Side-chain replacements in a minibinder against a CdiI immunity protein

The chemical problem at this site is to cover aromatic and aliphatic side chains that lie among polar groups and charges of both signs. The target is a bacterial CdiI immunity protein domain-containing protein, and the binder is a 77-residue minibinder that meets it mainly through helices 1 and 3. All structures and binding effects described here are computed, and none is measured.

Target sequence: MKYQPKLSIIRSLLFTYSFENYDDVERELFITSKNINNNKELSELFDGLTKPDFISYEPARRKWYIDTLNHFLSTDEDFESVFHLFDTYFDDEIIDKRQFMHILLECLERYEAEIGEK

Starting binder sequence: GFQTLREVFDELMNLFFAAALNPDDPEKFNAFRDRVAEFRDEIDEADRTGALSPAAIARRRRVLAFFQEVLEELENQ

The two are predicted to dock like this:
Amino acid sequence: MKYQPKLSIIRSLLFTYSFENYDDVERELFITSKNINNNKELSELFDGLTKPDFISYEPARRKWYIDTLNHFLSTDEDFESVFHLFDTYFDDEIIDKRQFMHILLECLERYEAEIGEK
Amino acid sequence: GFQTLREVFDELMNLFFAAALNPDDPEKFNAFRDRVAEFRDEIDEADRTGALSPAAIARRRRVLAFFQEVLEELENQ
Repeated sequence: MKYQPKLSIIRSLLFTYSFENYDDVERELFITSKNINNNKELSELFDGLTKPDFISYEPARRKWYIDTLNHFLSTDEDFESVFHLFDTYFDDEIIDKRQFMHILLECLERYEAEIGEK
Repeated sequence: GFQTLREVFDELMNLFFAAALNPDDPEKFNAFRDRVAEFRDEIDEADRTGALSPAAIARRRRVLAFFQEVLEELENQ
């Protein structure tokens, strides 16, 4: 089977932000301390809670995430379906979901570049 | 021990990617399919015995539905 862009893959990156995981008070405090509509604070959130998972994945999985984001950002996709399956902190707070995804993509590309330098 | 929902989600995502990235290895697809079925059975048992609250069951069924959708998509590829 070949890669196909899938919004469902992006949901997997965001599951770490689901409030079903709130047995971890420190994690909850970190998430709620960030203004997700501020690009720098959103990047800091991704660096803390998305980066450790992402860098642990095999190269093909990492590429699939990046390719999927590139694909859907090149269309008029609004990403509403990404946020809707799981209860997360993001559902009603994100002003611009496409901008959120641009920041996520920028972060993943940086993490990938950092892996390549090592 | 009893897996948290996060642990089950991560396990199922790992199995999904193993299957999706290795289409020439049907054992990877079978492992994913079988674990999804096992998760369904675990939810049904927990629901029947009252081992989890109705809200916890509902959350697990939403995750199950997601993976059943993803499994079906993979089968049709």

Each variant is built on and compared with the working design, the best sequence so far, which is initially the starting binder. Replacements are always in the binder.

1. F9L changes a helix 1 phenylalanine that rests against target Ser12, Phe15 and Phe86. Predicted binding is weaker, and Phe9 stays. Leucine reaches only target Phe15, and the salt bridge from binder Arg62 to target Glu20 is also lost. The smaller, branched side chain probably cannot span the two target rings as a flat phenyl group does.

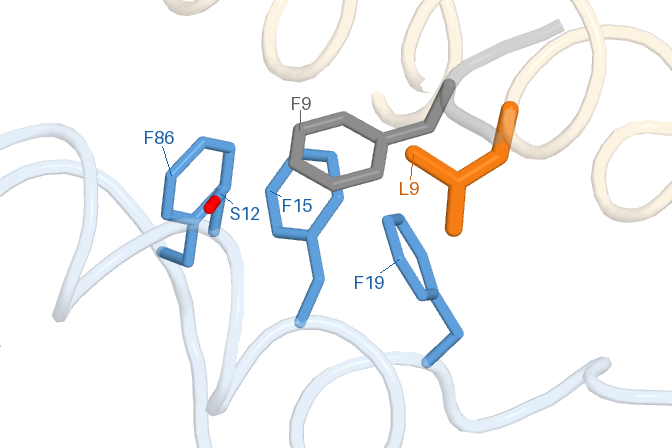
F9L beside target Ser12, Phe15 and Phe86, with the old side chain in gray, the new one in orange and target residues in blue. Dashes in these pictures mark polar contacts in a single prediction; the text counts only contacts that most of the models share.

2. Q77K puts a positive charge on the binder's last residue, a loop glutamine that touches target Met1. The variant scores level with the working design and is set aside. Lysine only grazes target Gln4, and although packing shifts along helix 3, the new charge appears to find no partner.

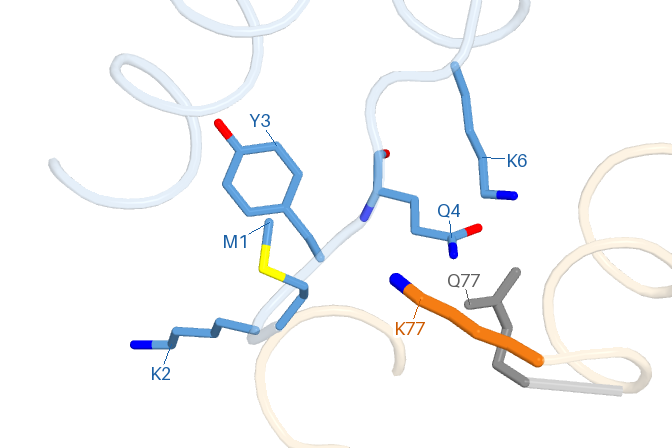
Q77K with target Met1, Tyr3, Gln4 and Lys6.

3. Q77E gives the same glutamine, next to target Met1, a negative charge with little change of shape. Predicted binding is essentially unchanged, so Gln77 remains. Glutamate lies against target Tyr3 and forms a salt bridge with target Lys6. At a chain end, the cost of ordering and partly desolvating a flexible side chain may cancel that attraction.

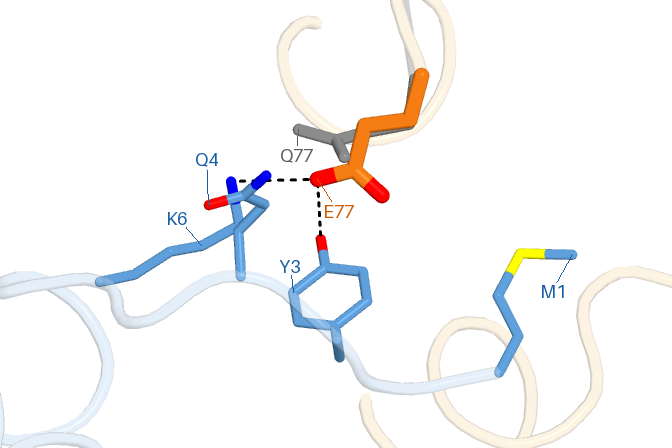
Q77E with target Met1, Tyr3 and Lys6.

4. P23I and F66R are made together. Binder Pro23 touches target Met1 from a loop, while Phe66 in helix 3 lies against target Ser8, Arg11 and Leu85. The modelled interaction gets much weaker, and neither replacement is kept. Ile23 has no persistent contact with the target, and Arg66 retains only target Arg11, bringing like charges together. Repulsion and lost ring packing are plausible causes, though removing the proline may also contribute.

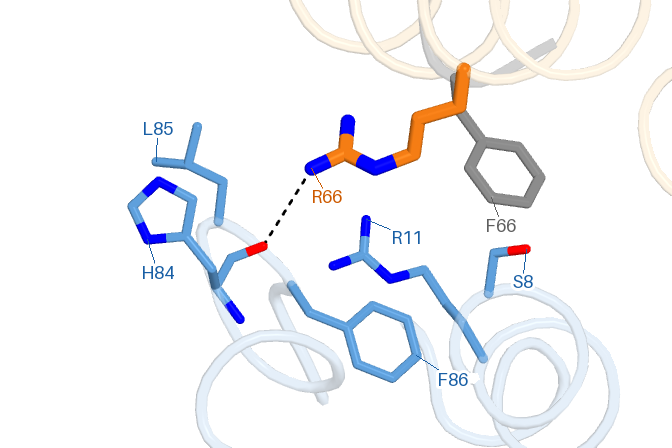
F66R with target Ser8, Arg11, Leu85 and Phe86.

5. Q77Y places an aromatic ring where the terminal glutamine meets target Met1. The score barely moves, and the working design stands. Tyrosine keeps that contact, while binder Phe16 and Leu74 gain contact with target Tyr3 and binder Arg6 leaves target Asn21. The added packing at this edge seems to bring no net benefit.

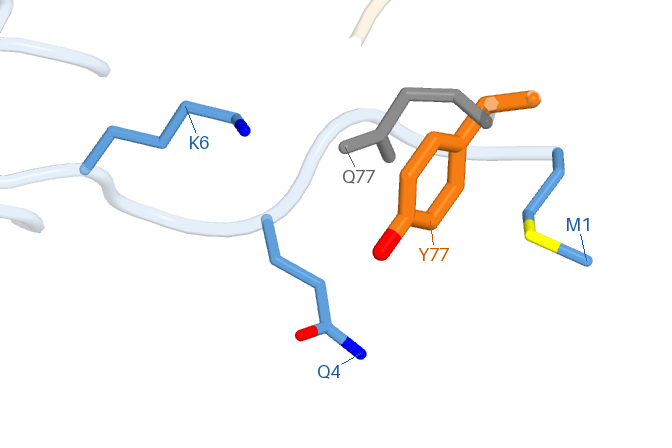
Q77Y with target Met1, Gln4 and Lys6.

6. A20L and L21V alter neighbors at the end of helix 1, where Ala20 touches target Trp64 and Leu21 fits against target Tyr3, Ala60 and Trp64. The pair is expected to reduce affinity and is dropped. Both positions lose Trp64: Leu20 merely brushes target Lys2 and Tyr3, and Val21 meets target Met1. The hydrogen bond from binder Asn14 to target Arg61 also disappears. Redistributing bulk probably unseats this end of the helix, but the two effects cannot be separated.

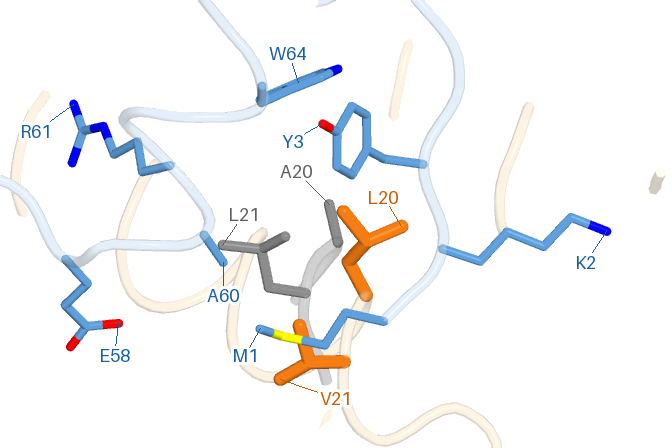
A20L and L21V with target Met1, Tyr3, Ala60 and Trp64.

7. Q77D substitutes a short acidic side chain for the glutamine beside target Met1. Predicted binding is stronger, and Asp77 enters the working design. It takes over the salt bridge to target Lys6 from binder Glu73, which now hydrogen-bonds to target Ser8. Binder Phe66 gains target Phe86, while binder Val63 shifts from that ring to target Phe15. Glutamate also pairs with Lys6 without a predicted gain, so charge alone is an insufficient explanation; the shorter reach of aspartate may seat helix 3 more favorably.

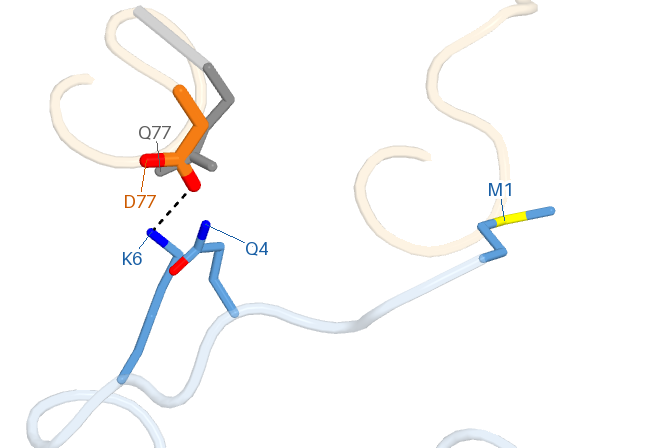
Q77D with target Met1, Gln4 and Lys6.

8. F9Y adds a hydroxyl to the binder ring that sits among target Ser12, Phe15 and Phe86. This variant scores far below the working design, which keeps Phe9. Tyrosine hydrogen-bonds to the Ser12 backbone and still touches Ser12 and Phe15, but it loses Phe86, and binder Leu5 loses target Phe15. Accommodating the hydroxyl probably displaces the ring. Leucine also gives up Phe86, suggesting that contact with both target rings matters here.

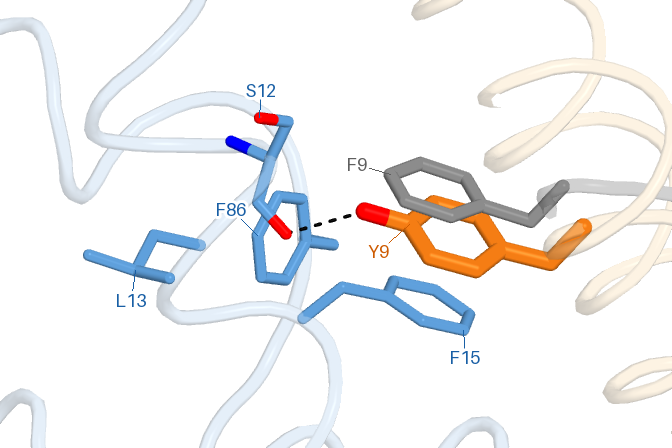
F9Y with target Ser12, Leu13, Phe15 and Phe86.

9. M13Y exchanges a flexible helix 1 methionine, in contact with target Ser12, for a rigid aromatic residue. The result is inferior by the score and is not retained. Tyrosine keeps Ser12 and hydrogen-bonds to the backbone of target Ser8. Some contacts form elsewhere, but binder Phe16, Val63 and Phe66 lose target Ile9, Phe15 and Phe86, respectively. The ring may disturb nonpolar packing on both helices by more than its hydrogen bond repays.

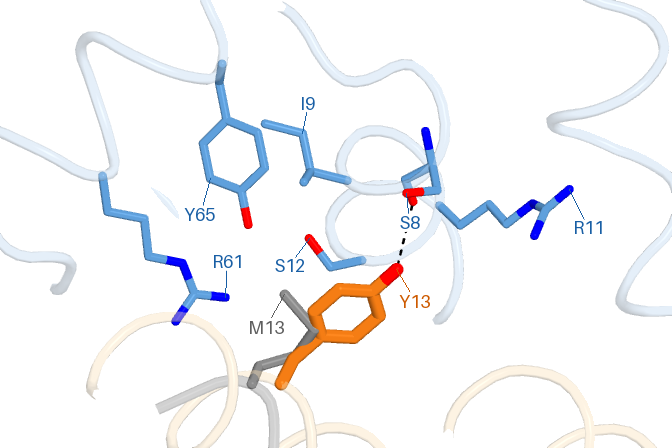
M13Y with target Ser8, Ile9, Ser12 and Arg61.

10. F66H introduces a smaller, polar ring in helix 3, where phenylalanine now contacts target Ser8, Arg11, Leu85 and Phe86. The modelled interaction gets stronger, and His66 is carried forward with Asp77. Histidine preserves those contacts, adds target Ser12 and hydrogen-bonds to Arg11. A neutral imidazole can both pack and accept a hydrogen bond, which probably suits this partly polar patch. That reading also fits the Arg66 variant, which sets a positive charge against Arg11.

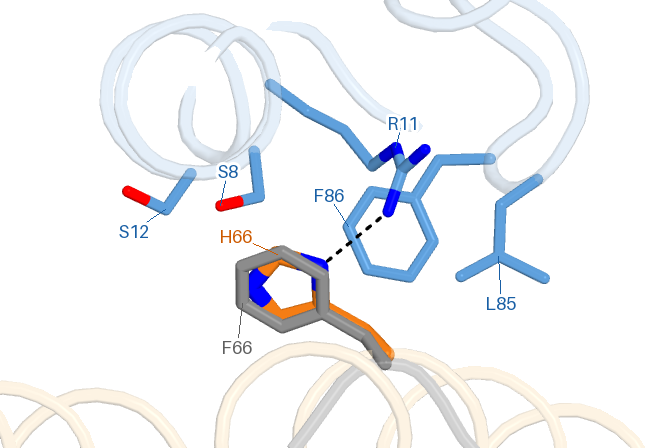
F66H with target Ser8, Arg11, Ser12, Leu85 and Phe86.

11. V63I adds one carbon to a helix 3 valine nestled against target Phe15 and Phe86. The replacement is expected to reduce affinity sharply, so Val63 stays. Isoleucine makes only glancing contact with those rings and target Leu85, and binder His66 loses its packing against target Arg11 and Phe86. The space is probably tight enough that even this small addition pushes the helix away.

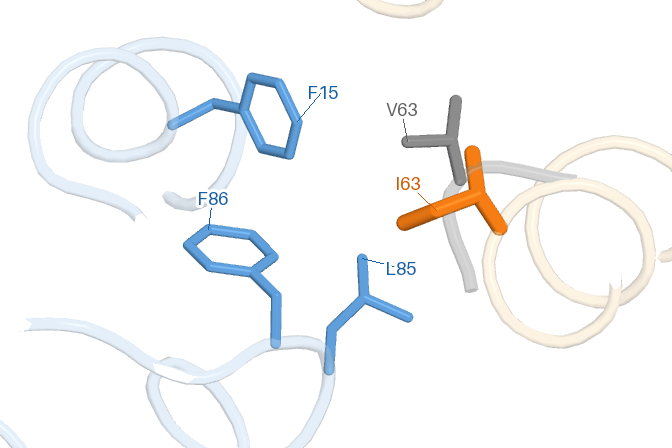
V63I with target Phe15, Leu85 and Phe86.

12. R6W replaces a helix 1 arginine that lies on target Phe15, pairs with target Asp53 and sits near the like charge of target Arg27. Predicted affinity is about the same, and Arg6 is retained. Tryptophan rests against target Phe15 and Thr16. Losing the salt bridge may be balanced by the new packing and relief from repulsion.

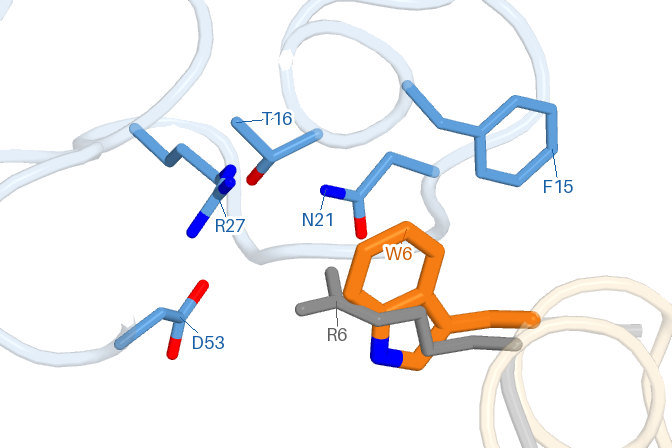
R6W with target Phe15, Thr16, Arg27 and Asp53.

13. M13D and F16Y change successive turns of helix 1, where Met13 touches target Ser12 and Phe16 touches target Ile9. The variant is superior by the score, and both replacements join the working design. Asp13 forms a salt bridge with target Arg61, and Tyr16 contacts target Trp64 as well as Ile9. Binder Leu21 gains a backbone hydrogen bond to target Tyr3 and binder Glu73 pairs again with target Lys6, while binder His66 loses target Leu85. Charge pairing and broader aromatic packing may both help, but neither replacement is tested alone.

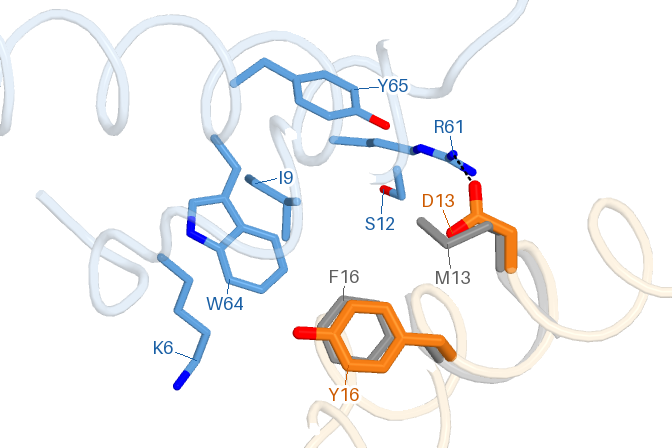
M13D and F16Y with target Ile9, Ser12, Arg61 and Trp64.

14. R62E reverses the charge of a helix 3 arginine that forms salt bridges with target Glu20 and Asp87. The modelled interaction is about as strong as before, and the replacement is not adopted. Glutamate lies against target Phe86, close to the like charge of Asp87. Binder Arg59 now pairs with Glu20, which may partly compensate for the lost bridges.

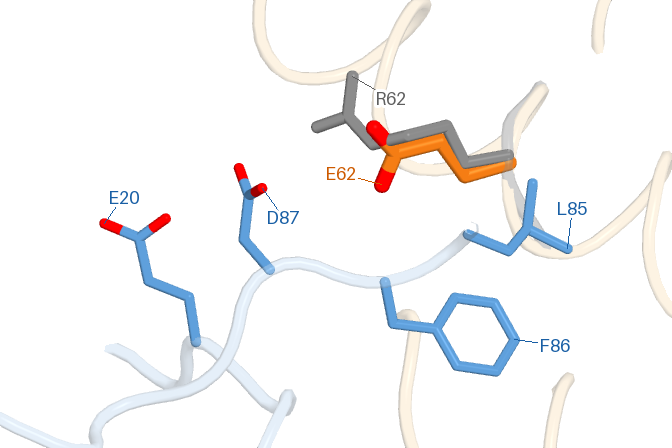
R62E with target Glu20, Phe86 and Asp87.

15. L21W enlarges the helix 1 leucine that is now surrounded by target Tyr3, Glu58, Ala60, Arg61 and Trp64 and makes a backbone hydrogen bond to Tyr3. Predicted binding is much weaker, leaving Leu21 in place. Tryptophan keeps only the packing against Tyr3 and Ala60, and the hydrogen bond is gone. The indole is probably too large for the niche that leucine fills.

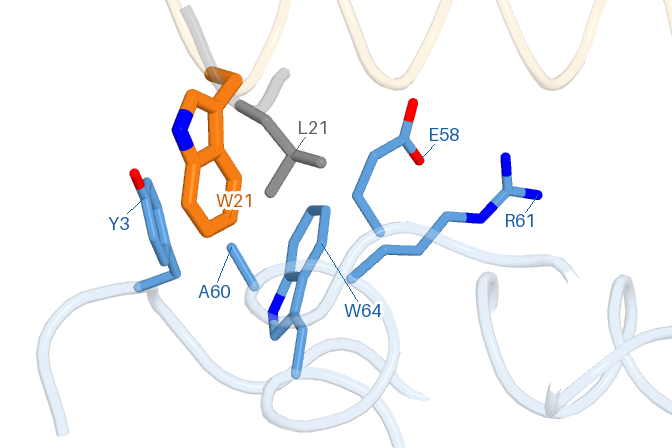
L21W with target Tyr3, Glu58, Ala60, Arg61 and Trp64.

16. Y16F and F17L are combined in helix 1. Binder Tyr16 contacts target Ile9 and Trp64, while Phe17 reaches target Ile9, Arg61, Trp64 and Tyr65. The pair scores far below the working design and is discarded. Phe16 keeps the same partners as tyrosine, but Leu17 retains only Arg61. Binder Leu21 also loses target Glu58 and Ala60 and its hydrogen bond to target Tyr3. The contacts point to loss of the Phe17 ring as the likelier cause, although a role for the Tyr16 hydroxyl cannot be excluded.

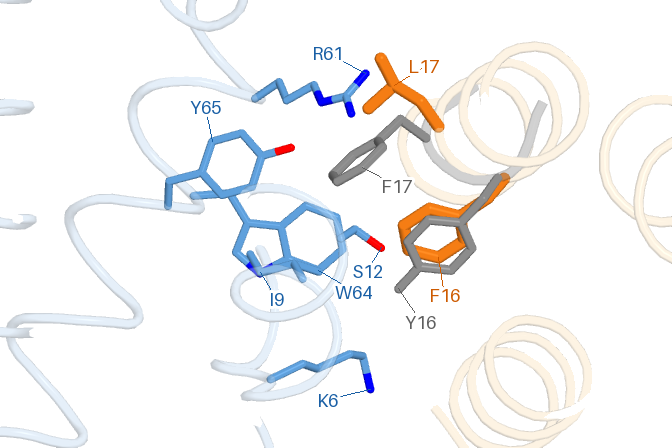
Y16F and F17L with target Ile9, Arg61, Trp64 and Tyr65.

17. R62K keeps the positive charge at the helix 3 position that bridges target Glu20 and Asp87. No appreciable change in affinity is expected, and Arg62 remains. Lysine pairs only with Asp87 and lies along target Leu85 and Phe86, while binder Arg6 gains a hydrogen bond to target Thr16. Taken with the glutamate variant, this suggests that position 62 accommodates long polar side chains of either charge.

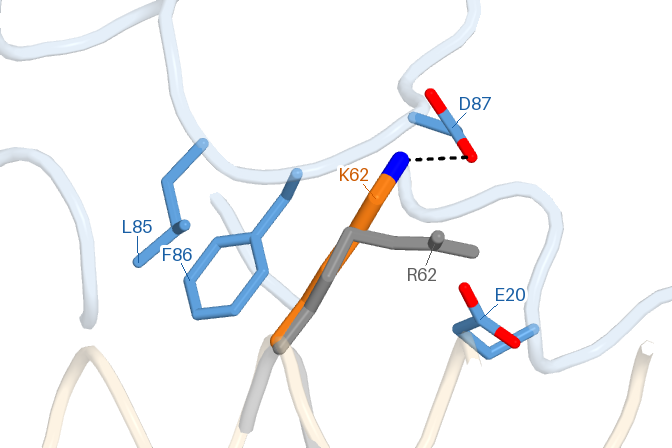
R62K with target Glu20, Leu85, Phe86 and Asp87.

18. R6Q removes the charge from the helix 1 residue that touches target Phe15 and pairs with target Asp53 near target Arg27. The variant scores on a par with the working design, which is left as it is. Glutamine keeps Phe15 and hydrogen-bonds to target Asn21. As with tryptophan, an attraction and a repulsion disappear together and may roughly cancel.

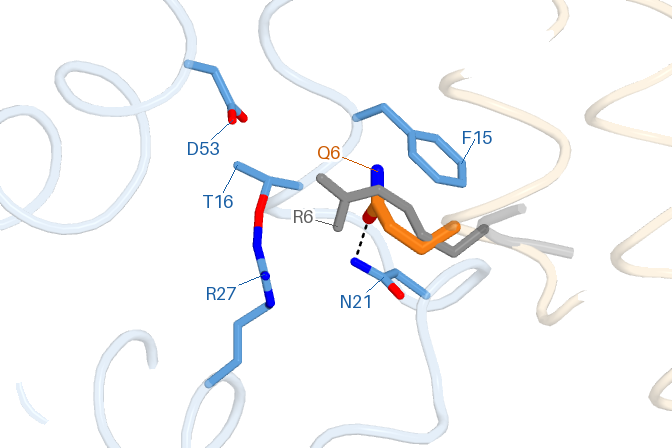
R6Q with target Phe15, Asn21, Arg27 and Asp53.

The best design overall is variant 13, which carries M13D, F16Y, F66H and Q77D. Its predicted binding is much stronger than that of the starting binder, and its interface is modelled with confidence.

Final binder sequence: GFQTLREVFDELDNLYFAAALNPDDPEKFNAFRDRVAEFRDEIDEADRTGALSPAAIARRRRVLAHFQEVLEELEND

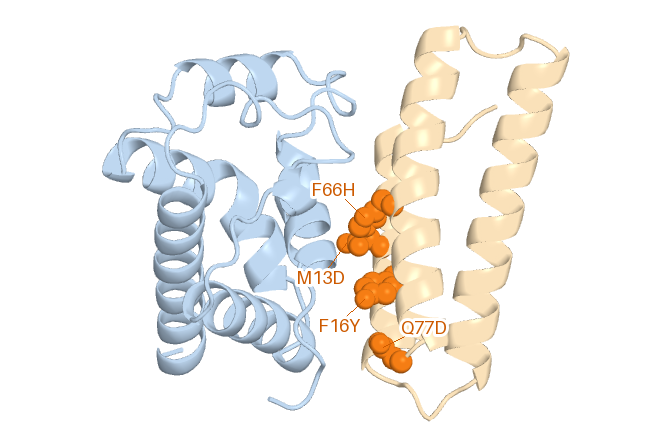
The whole final complex, with the target in pale blue, the binder in pale orange and the side chains changed by M13D, F16Y, F66H and Q77D as orange spheres.

The predictions favor a binder that fits two nonpolar patches closely. At target Phe15 and Phe86, they prefer an unsubstituted phenyl ring at binder position 9, with a small valine at 63. Around target Ile9 and Trp64, they prefer leucine at binder position 21 and, on the evidence of paired replacements, aromatic rings at 16 and 17 and alanine at 20.

Around those patches, the predictions favor compact partners for the target's basic residues: binder His66 for Arg11, binder Asp77 for Lys6 and, in combination with Tyr16, binder Asp13 for Arg61. Binder positions 6 and 62 are permissive among the residues tried. The changes to avoid are extra bulk at 13, 21 or 63, leucine or tyrosine at 9, and probably leucine at 17 or a positive charge at 66. In these models, a new hydrogen bond or salt bridge is most promising when the neighboring nonpolar packing survives it.